Redesigning a nanobody surface against the putative exodeoxyribonuclease VII small subunit of Pseudomonas

One glutamate stands out on this target: an acidic side chain on a helical surface that is otherwise largely greasy, and the starting nanobody holds it from several sides. The target is the putative exodeoxyribonuclease VII small subunit from Pseudomonas, or perhaps one domain of it. The structures and binding outcomes described here all come from computation; none was measured, and whether any design really binds is unknown.

Target sequence: MSSDVRATYEENAAFIKATVERLERGEVSIDELESIAAQMSQSFQFCQDRLAKTRQVVAETMKQAAPASDC

Starting nanobody: QVQLQESGGGLVQPGGSLRLSCAASGDLSGLIMMGWYRQSPGKQRELVATIFNRGFEIHVYSVKGRFTISRENAKNAWYLQMNSLKPEDTGVYYCHAMFGGSRGSWGQGTQVTVSS

The two are predicted to dock like this:
Amino acid sequence: MSSDVRATYEENAAFIKATVERLERGEVSIDELESIAAQMSQSFQFCQDRLAKTRQVVAETMKQAAPASDC
Amino acid sequence: QVQLQESGGGLVQPGGSLRLSCAASGDLSGLIMMGWYRQSPGKQRELVATIFNRGFEIHVYSVKGRFTISRENAKNAWYLQMNSLKPEDTGVYYCHAMFGGSRGSWGQGTQVTVSS
């Protein structure tokens, strides 16, 4: 993902939340909408990639810990 | 190019329901969002609801809880279920395909009239 807009999970999540709120309030014009759609898509992908990576690391860690204790 | 066709509009009484359909044909590669807009006489088109191609939905506050946007992937079709209709919901409803950085595509619209 490009780092030219938002660099962290928190920044991308905040952008998504703020943009959803603007859309719900009707504060995004038709002229802005294609650009907003593109930016939302980028931030969503950034957050999904970070969550998928985190889920993978947690799953591998728990497999290594779990066989020693109970399974 | 993408072609969009709306259907399902009509005349209903306040409190009634309608289901709008938007059928898409052509190249949907790169589709990011589909939106429903409405235009009342003398007003600009305004967003009603939108859905990302990956599935999450956004509704404007004035319709939240009453309207539901959805997608049927097998038919390249999007729907707007409109419940508890009010006279202020009257207008021409358009669907709009958004590809981020290229011109979007609009349907021709379907009339919704809520009147006793």

The glutamate is the target's E24. In the starting model the binder's framework residue K64 formed a salt bridge with it, Y61 hydrogen-bonded to it through both backbone and side chain, and V60 packed against it. Around it lay the target's V20, L23, I30, L33, A37, M40 and F44, covered by the binder's CDRs and by framework residues Y37, R45, L47 and W106. Binder residues are numbered sequentially along the chain, not by an antibody scheme. Each step below was built on the parent sequence, meaning the best design so far.

The first step combined I32L in CDR1 with M98I in CDR3. I32 had packed on the target's A37 and S41, and M98 on E34. Our model estimated that I32→L + M98→I boosted binding, and the pair became the new parent sequence. L32 now sat on A37 and A38, while I98 reached L33 and A37 as well as E34. A likely reason is that compact aliphatic side chains suit this greasy patch, though the two mutations were not separated.

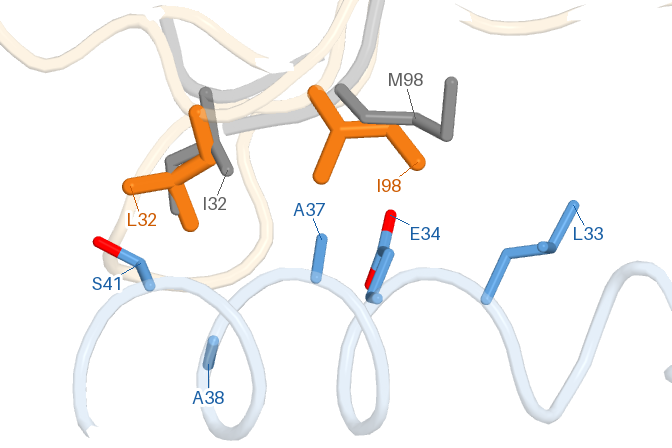
I32→L and M98→I in close-up, with the old side chains gray, the new ones orange and the target's L33, E34, A37, A38 and S41 blue. Dashes in these pictures mark polar contacts in a single prediction; a bond that most other predictions lack is treated as absent in the text.

The next step paired L32→F with S102→P in CDR3. L32 covered A37 and A38; S102 only grazed E34. As far as binding the target goes, L32→F + S102→P was predicted to be detrimental, and the parent sequence stayed. The model could not place this variant reliably, so there are no new contacts to read. The larger aromatic ring may have been too bulky beside two alanines.

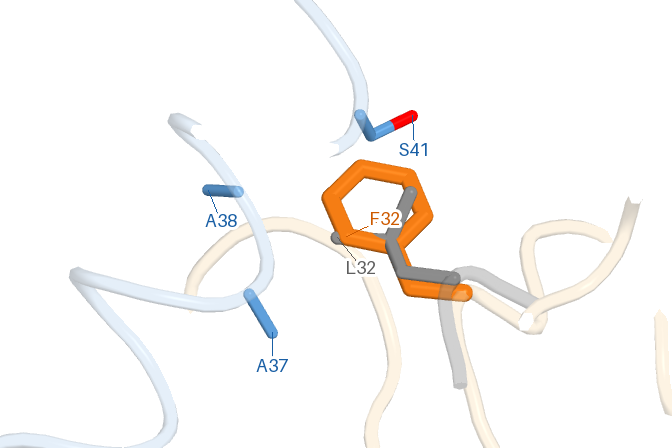
L32→F beside the target's A37, A38 and S41.

Four mutations followed together: L32→I, F52→P, F56→Y and I98→T. In the parent, F52 of CDR2 packed on L23, M40 and F44, F56 on V20 and F44, and I98 on L33, E34 and A37. Mutant L32→I + F52→P + F56→Y + I98→T; the predicted target binding diminished greatly, and the parent was kept. Again the binding pose was unreliable. Losing the F52 ring probably cost greasy contact, but the blame cannot be divided among four changes.

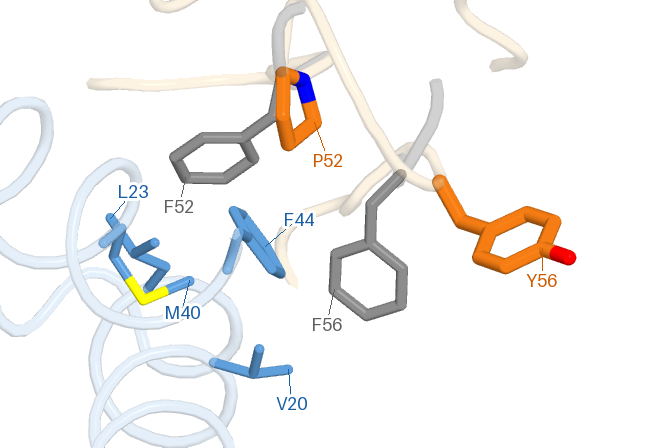
F52→P and F56→Y laid onto the earlier design's pose, near the target's V20, L23, M40 and F44.

I58→W in CDR2 was then tried with S102→K. I58 packed on V20, L23 and E24, at the edge of the glutamate site. Note re I58→W + S102→K: it was predicted to weaken affinity for the target severely, so the parent did not change. No trustworthy pose came out. Tryptophan is much larger than isoleucine and may not have fitted, although the new lysine was present too.

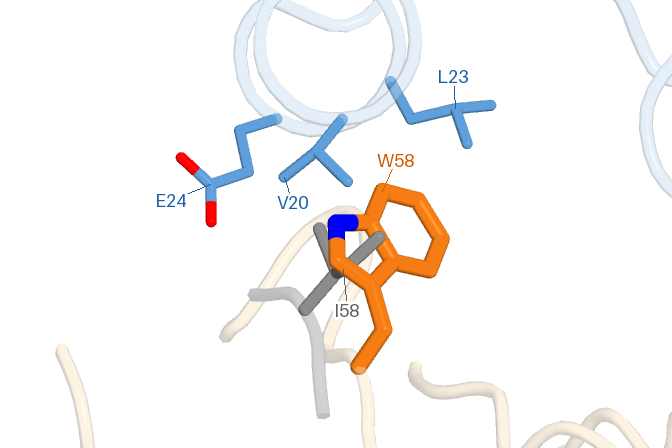
I58→W next to the target's V20, L23 and E24.

The following step joined L32→V, F52→L, R54→Y and S102→D. R54 of CDR2 lay against F44 and hydrogen-bonded to Q45 and Q48. Our model estimated that this set left binding about where it was, and the parent was retained. V32 kept A37 but not A38, L52 kept only F44, and Y54 held F44 and Q45. H96 gained a hydrogen bond to E34, while D102 made no lasting contact. Gains and losses may have offset one another.

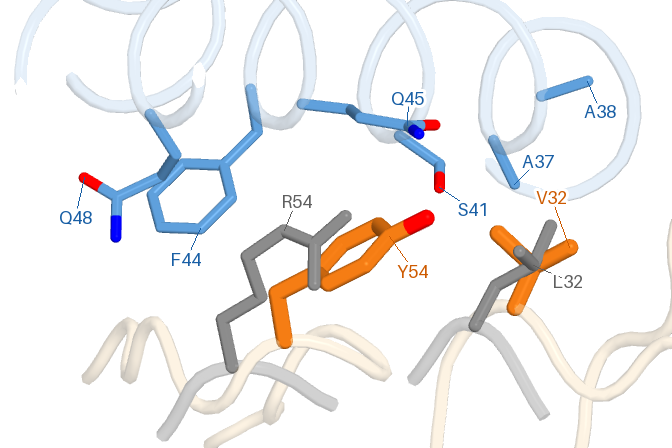
L32→V and R54→Y near the target's A37, A38, S41, F44, Q45 and Q48.

F56→R came with I58→L. F56 rested on V20 and F44, I58 on V20, L23 and E24. As far as binding the target goes, F56→R + I58→L was predicted to be detrimental, and was not carried forward. L58 kept all three of its neighbors, whereas R56 kept V20 and lost F44. A charged side chain in place of an aromatic one is a plausible cause, but the pair was not split.

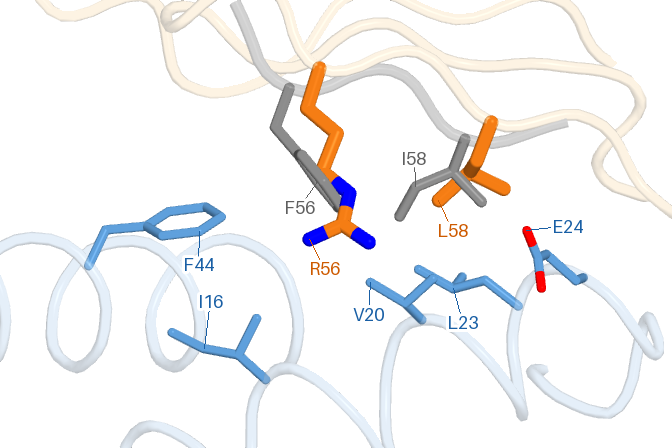
F56→R and I58→L around the target's I16, V20, L23, E24 and F44.

Next, I98→T was combined with G104→D, both in CDR3. I98 packed on L33, E34 and A37, and G104 lightly brushed E34. Mutant I98→T + G104→D; the target binding was predicted to diminish sharply, leaving the parent in place. The modelled complex was too uncertain to give contacts. An aspartate near the target's acidic E34 could be repelled, and threonine is more polar than isoleucine.

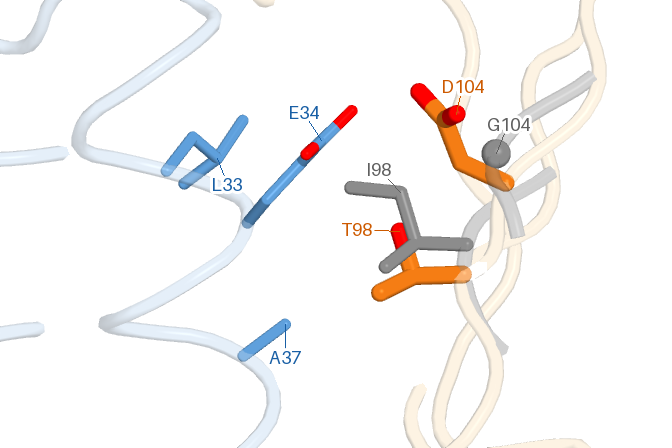
I98→T and G104→D by the target's L33, E34 and A37.

R54→K and H59→R were made together. R54 still had F44 beneath it and hydrogen bonds to Q45 and Q48; H59 touched E24 only weakly. Note re R54→K + H59→R: the pair was predicted to weaken affinity for the target, and the parent stood. K54 held S41, F44 and Q45 only loosely, with its hydrogen bonds gone, and R59 found no stable partner. I58 also lost L23 and E24. The missing polar contacts probably contributed.

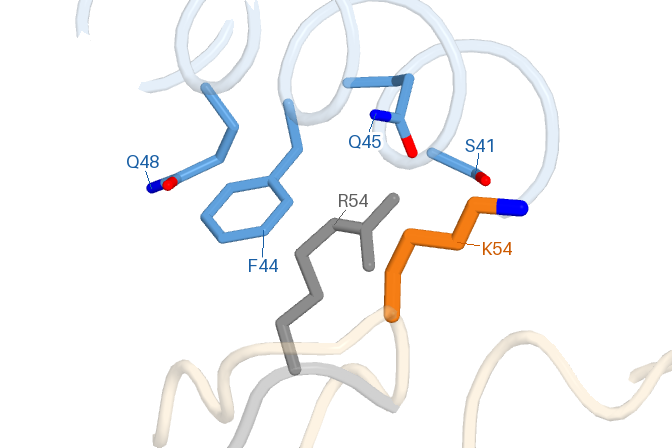
R54→K facing the target's S41, F44, Q45 and Q48.

Position 58 changed again, as I58→M with S102→F. The old isoleucine still covered V20, L23 and E24, and S102 sat at the margin near E34. Our model estimated that I58→M + S102→F diminished binding heavily, and the parent remained. No dependable pose was obtained. The longer, more flexible methionine may fit less well here, but the added phenylalanine clouds the reading.

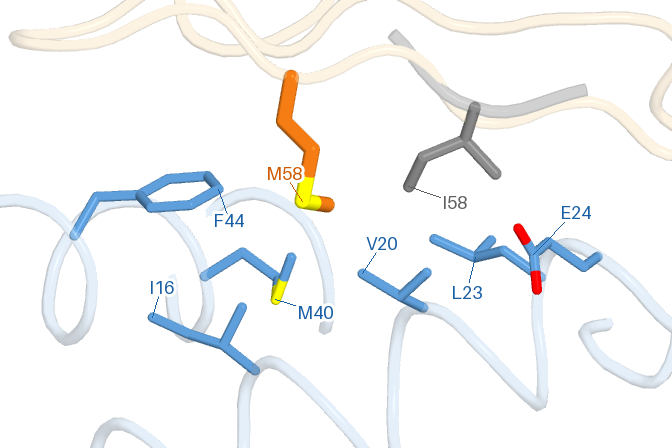
I58→M laid onto the earlier design's pose, near the target's I16, V20, L23, E24, M40 and F44.

The next pair was R54→F and I58→V. R54 combined packing on F44 with hydrogen bonds to two glutamines; I58 had its usual three neighbors. As far as binding the target goes, R54→F + I58→V was predicted to be beneficial, and it became the parent sequence. F54 packed on M40 and F44, and V58 kept V20, L23 and E24. Exchanging a charged side chain for an aromatic one probably suits this greasy stretch.

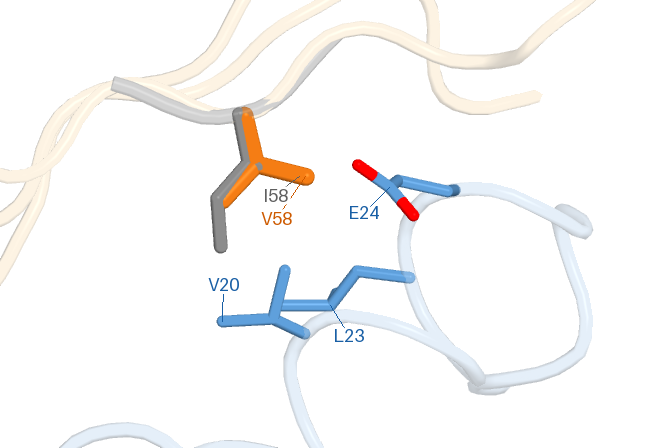
I58→V against the target's V20, L23 and E24.

F52→Y and F54→M were then introduced. F52 now packed on L23 and M40, and F54 on M40 and F44. Mutant F52→Y + F54→M; the predicted target binding diminished by a wide margin, so the parent was kept. Y52 lost L23 and M54 lost M40. Those are modest losses, and the contacts alone do not account for so large a drop.

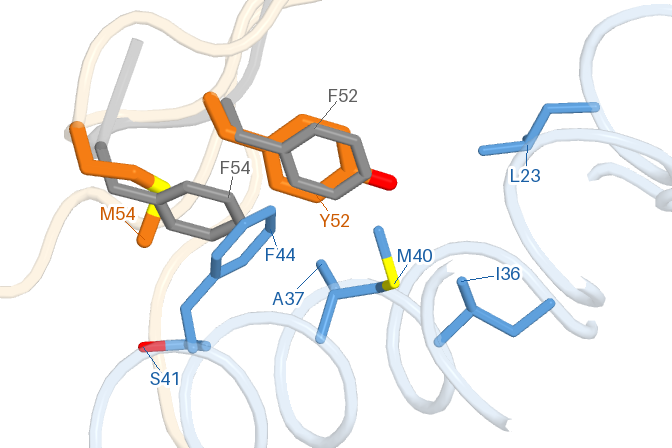
F52→Y and F54→M among the target's L23, I36, A37, M40, S41 and F44.

Four mutations came next: L31→A, M34→L, F56→L and S102→G. L31 and M34 had no lasting target contact, F56 packed on I16 and F44, and S102 skimmed E34. Note re this set: it was predicted to improve affinity for the target, and it became the new parent sequence. L56 touched V20 and M40 only weakly, while F52 gained I36 and I98 regained A37. The contacts do not show which mutation helped.

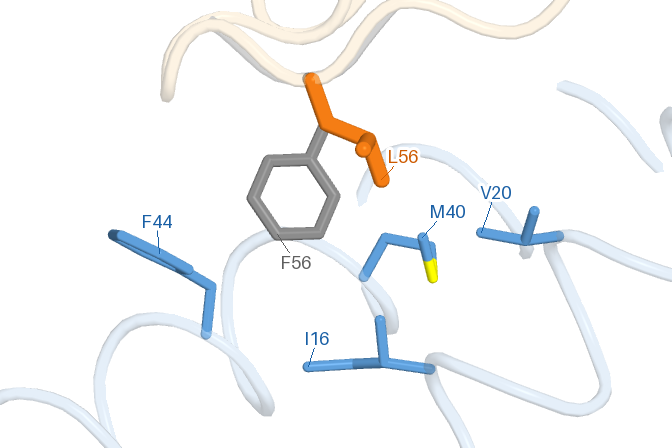
F56→L with the target's I16, V20, M40 and F44.

The next set was L32→A, F52→L, F54→L and L56→I. L32 packed on A37, F52 on L23, I36 and M40, and F54 on M40 and F44. Our model estimated that the four together diminished binding, and the parent stayed. A32 made only glancing contact, L52 kept L23 alone, L54 kept F44 alone, and I56 touched nothing lasting. Smaller side chains probably left less greasy surface covered.

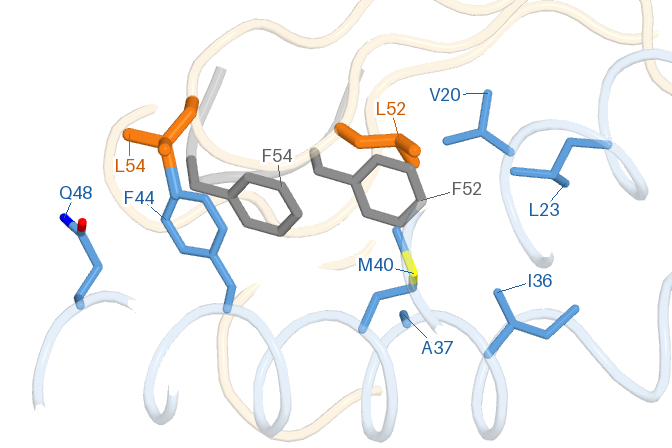
F52→L and F54→L near the target's V20, L23, I36, A37, M40, F44 and Q48.

L28→I, M33→L, N53→G and G102→E were tested together. M33 packed on A37, N53 sat loosely by S41, G102 by E34, and L28 touched nothing. As far as binding the target goes, the set was predicted to be about neutral, and the parent was retained. L33 kept A37, and F54 gained S41 while F52 lost I36. Leucine is a close greasy match for methionine, which fits this result.

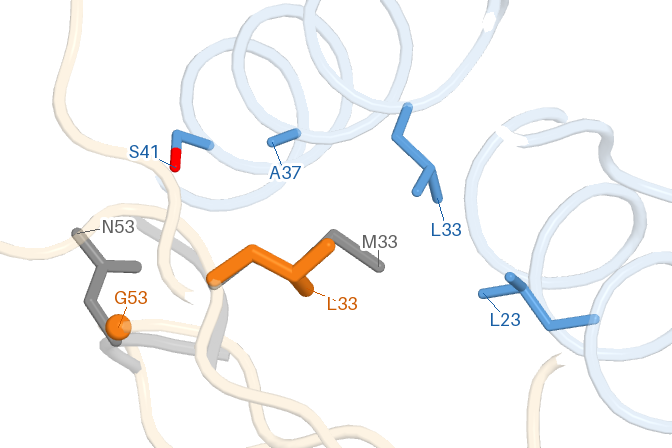
M33→L and N53→G near the target's L23, L33, A37 and S41.

M33→L and N53→G were then made without the other two. The starting contacts were the same: M33 on A37, N53 loosely by S41. Mutant M33→L + N53→G; the target binding was predicted to be roughly preserved, and the parent did not change. L33 again held A37, and G101 and G102 gained backbone hydrogen bonds to E34, but V60 lost E24 and I98 lost A37. These shifts may have balanced out.

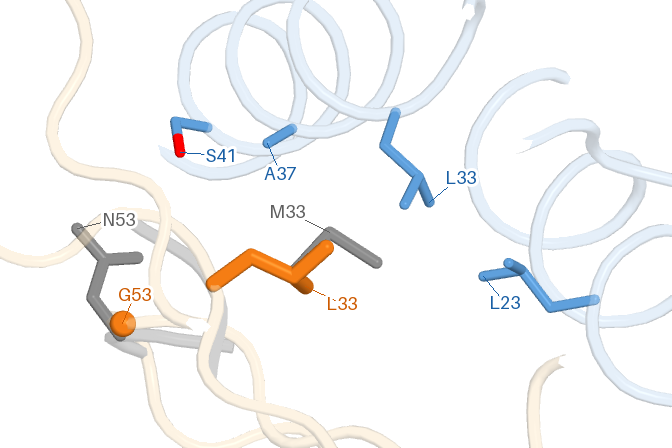
M33→L and N53→G, without other changes, near the target's L23, L33, A37 and S41.

V58→R was paired with G104→T. V58 packed on V20, L23 and E24; G104 lay lightly by E34. Note re V58→R + G104→T: it was predicted to weaken affinity for the target drastically, and was not adopted. R58 formed a salt bridge with E24 but lost L23, and T104 packed on E34. The added charge pairing evidently did not compensate in the model, perhaps because arginine is a poor match for the greasy neighbors.

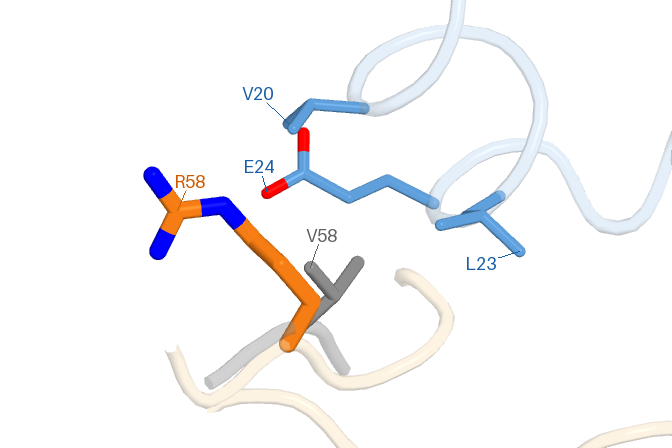
V58→R beside the target's V20, L23 and E24.

I98→Q and G102→P formed another pair. I98 packed on L33, E34 and A37, with G102 at the edge of E34. Our model estimated that I98→Q + G102→P did not appreciably change binding, and the parent stood. Q98 kept all three neighbors and P102 still skimmed E34, which may be why so little changed.

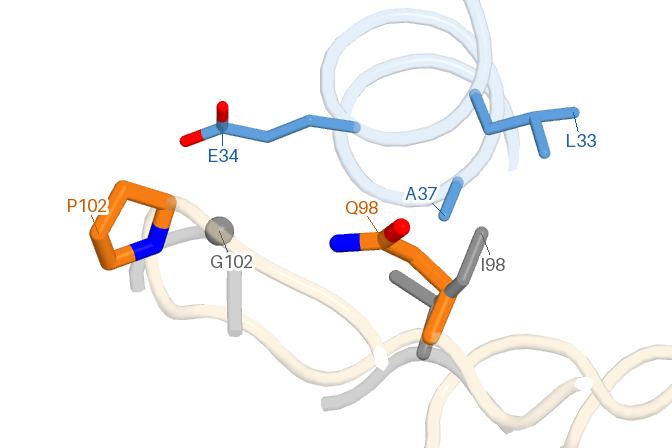
I98→Q and G102→P by the target's L33, E34 and A37.

The best design overall is therefore the one carrying L31→A, I32→L, M34→L, R54→F, F56→L, I58→V, M98→I and S102→G. It was predicted to bind far better than the starting nanobody, with moderate confidence in its modelled interface.

Final nanobody: QVQLQESGGGLVQPGGSLRLSCAASGDLSGALMLGWYRQSPGKQRELVATIFNFGLEVHVYSVKGRFTISRENAKNAWYLQMNSLKPEDTGVYYCHAIFGGGRGSWGQGTQVTVSS

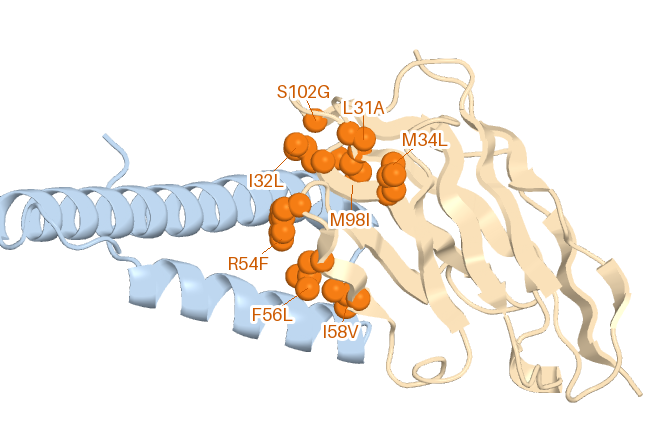
The whole final complex, with the target pale blue, the binder pale orange and the side chains that differ from the start shown as orange spheres.

The predictions favor a binder that holds E24 at its edge and covers the neighboring helices with well-sized greasy side chains. Y61 and K64 supplied the polar grip on E24 and were never varied, so keeping them is prudent rather than proven. At position 58, valine or isoleucine looks best; sets with tryptophan, methionine or arginine fell far, and one with leucine fell less. Position 52 favors phenylalanine, since no set that replaced it improved. Position 54 also favors phenylalanine: tyrosine came in a neutral set, while lysine, leucine and methionine came in losing ones. Position 32 suits leucine, with valine tolerated in one set and phenylalanine and alanine found only in weaker ones. At position 98, isoleucine works and glutamine was tolerated, but both sets with threonine did badly. Position 56 accepted leucine, though its contacts do not explain why. Position 33 accepts methionine or leucine. Position 102 seems permissive for small residues, and G104 is best left alone, as both sets that changed it fell sharply. Most of these mutations were tested in company, so each preference is a lead to be checked singly.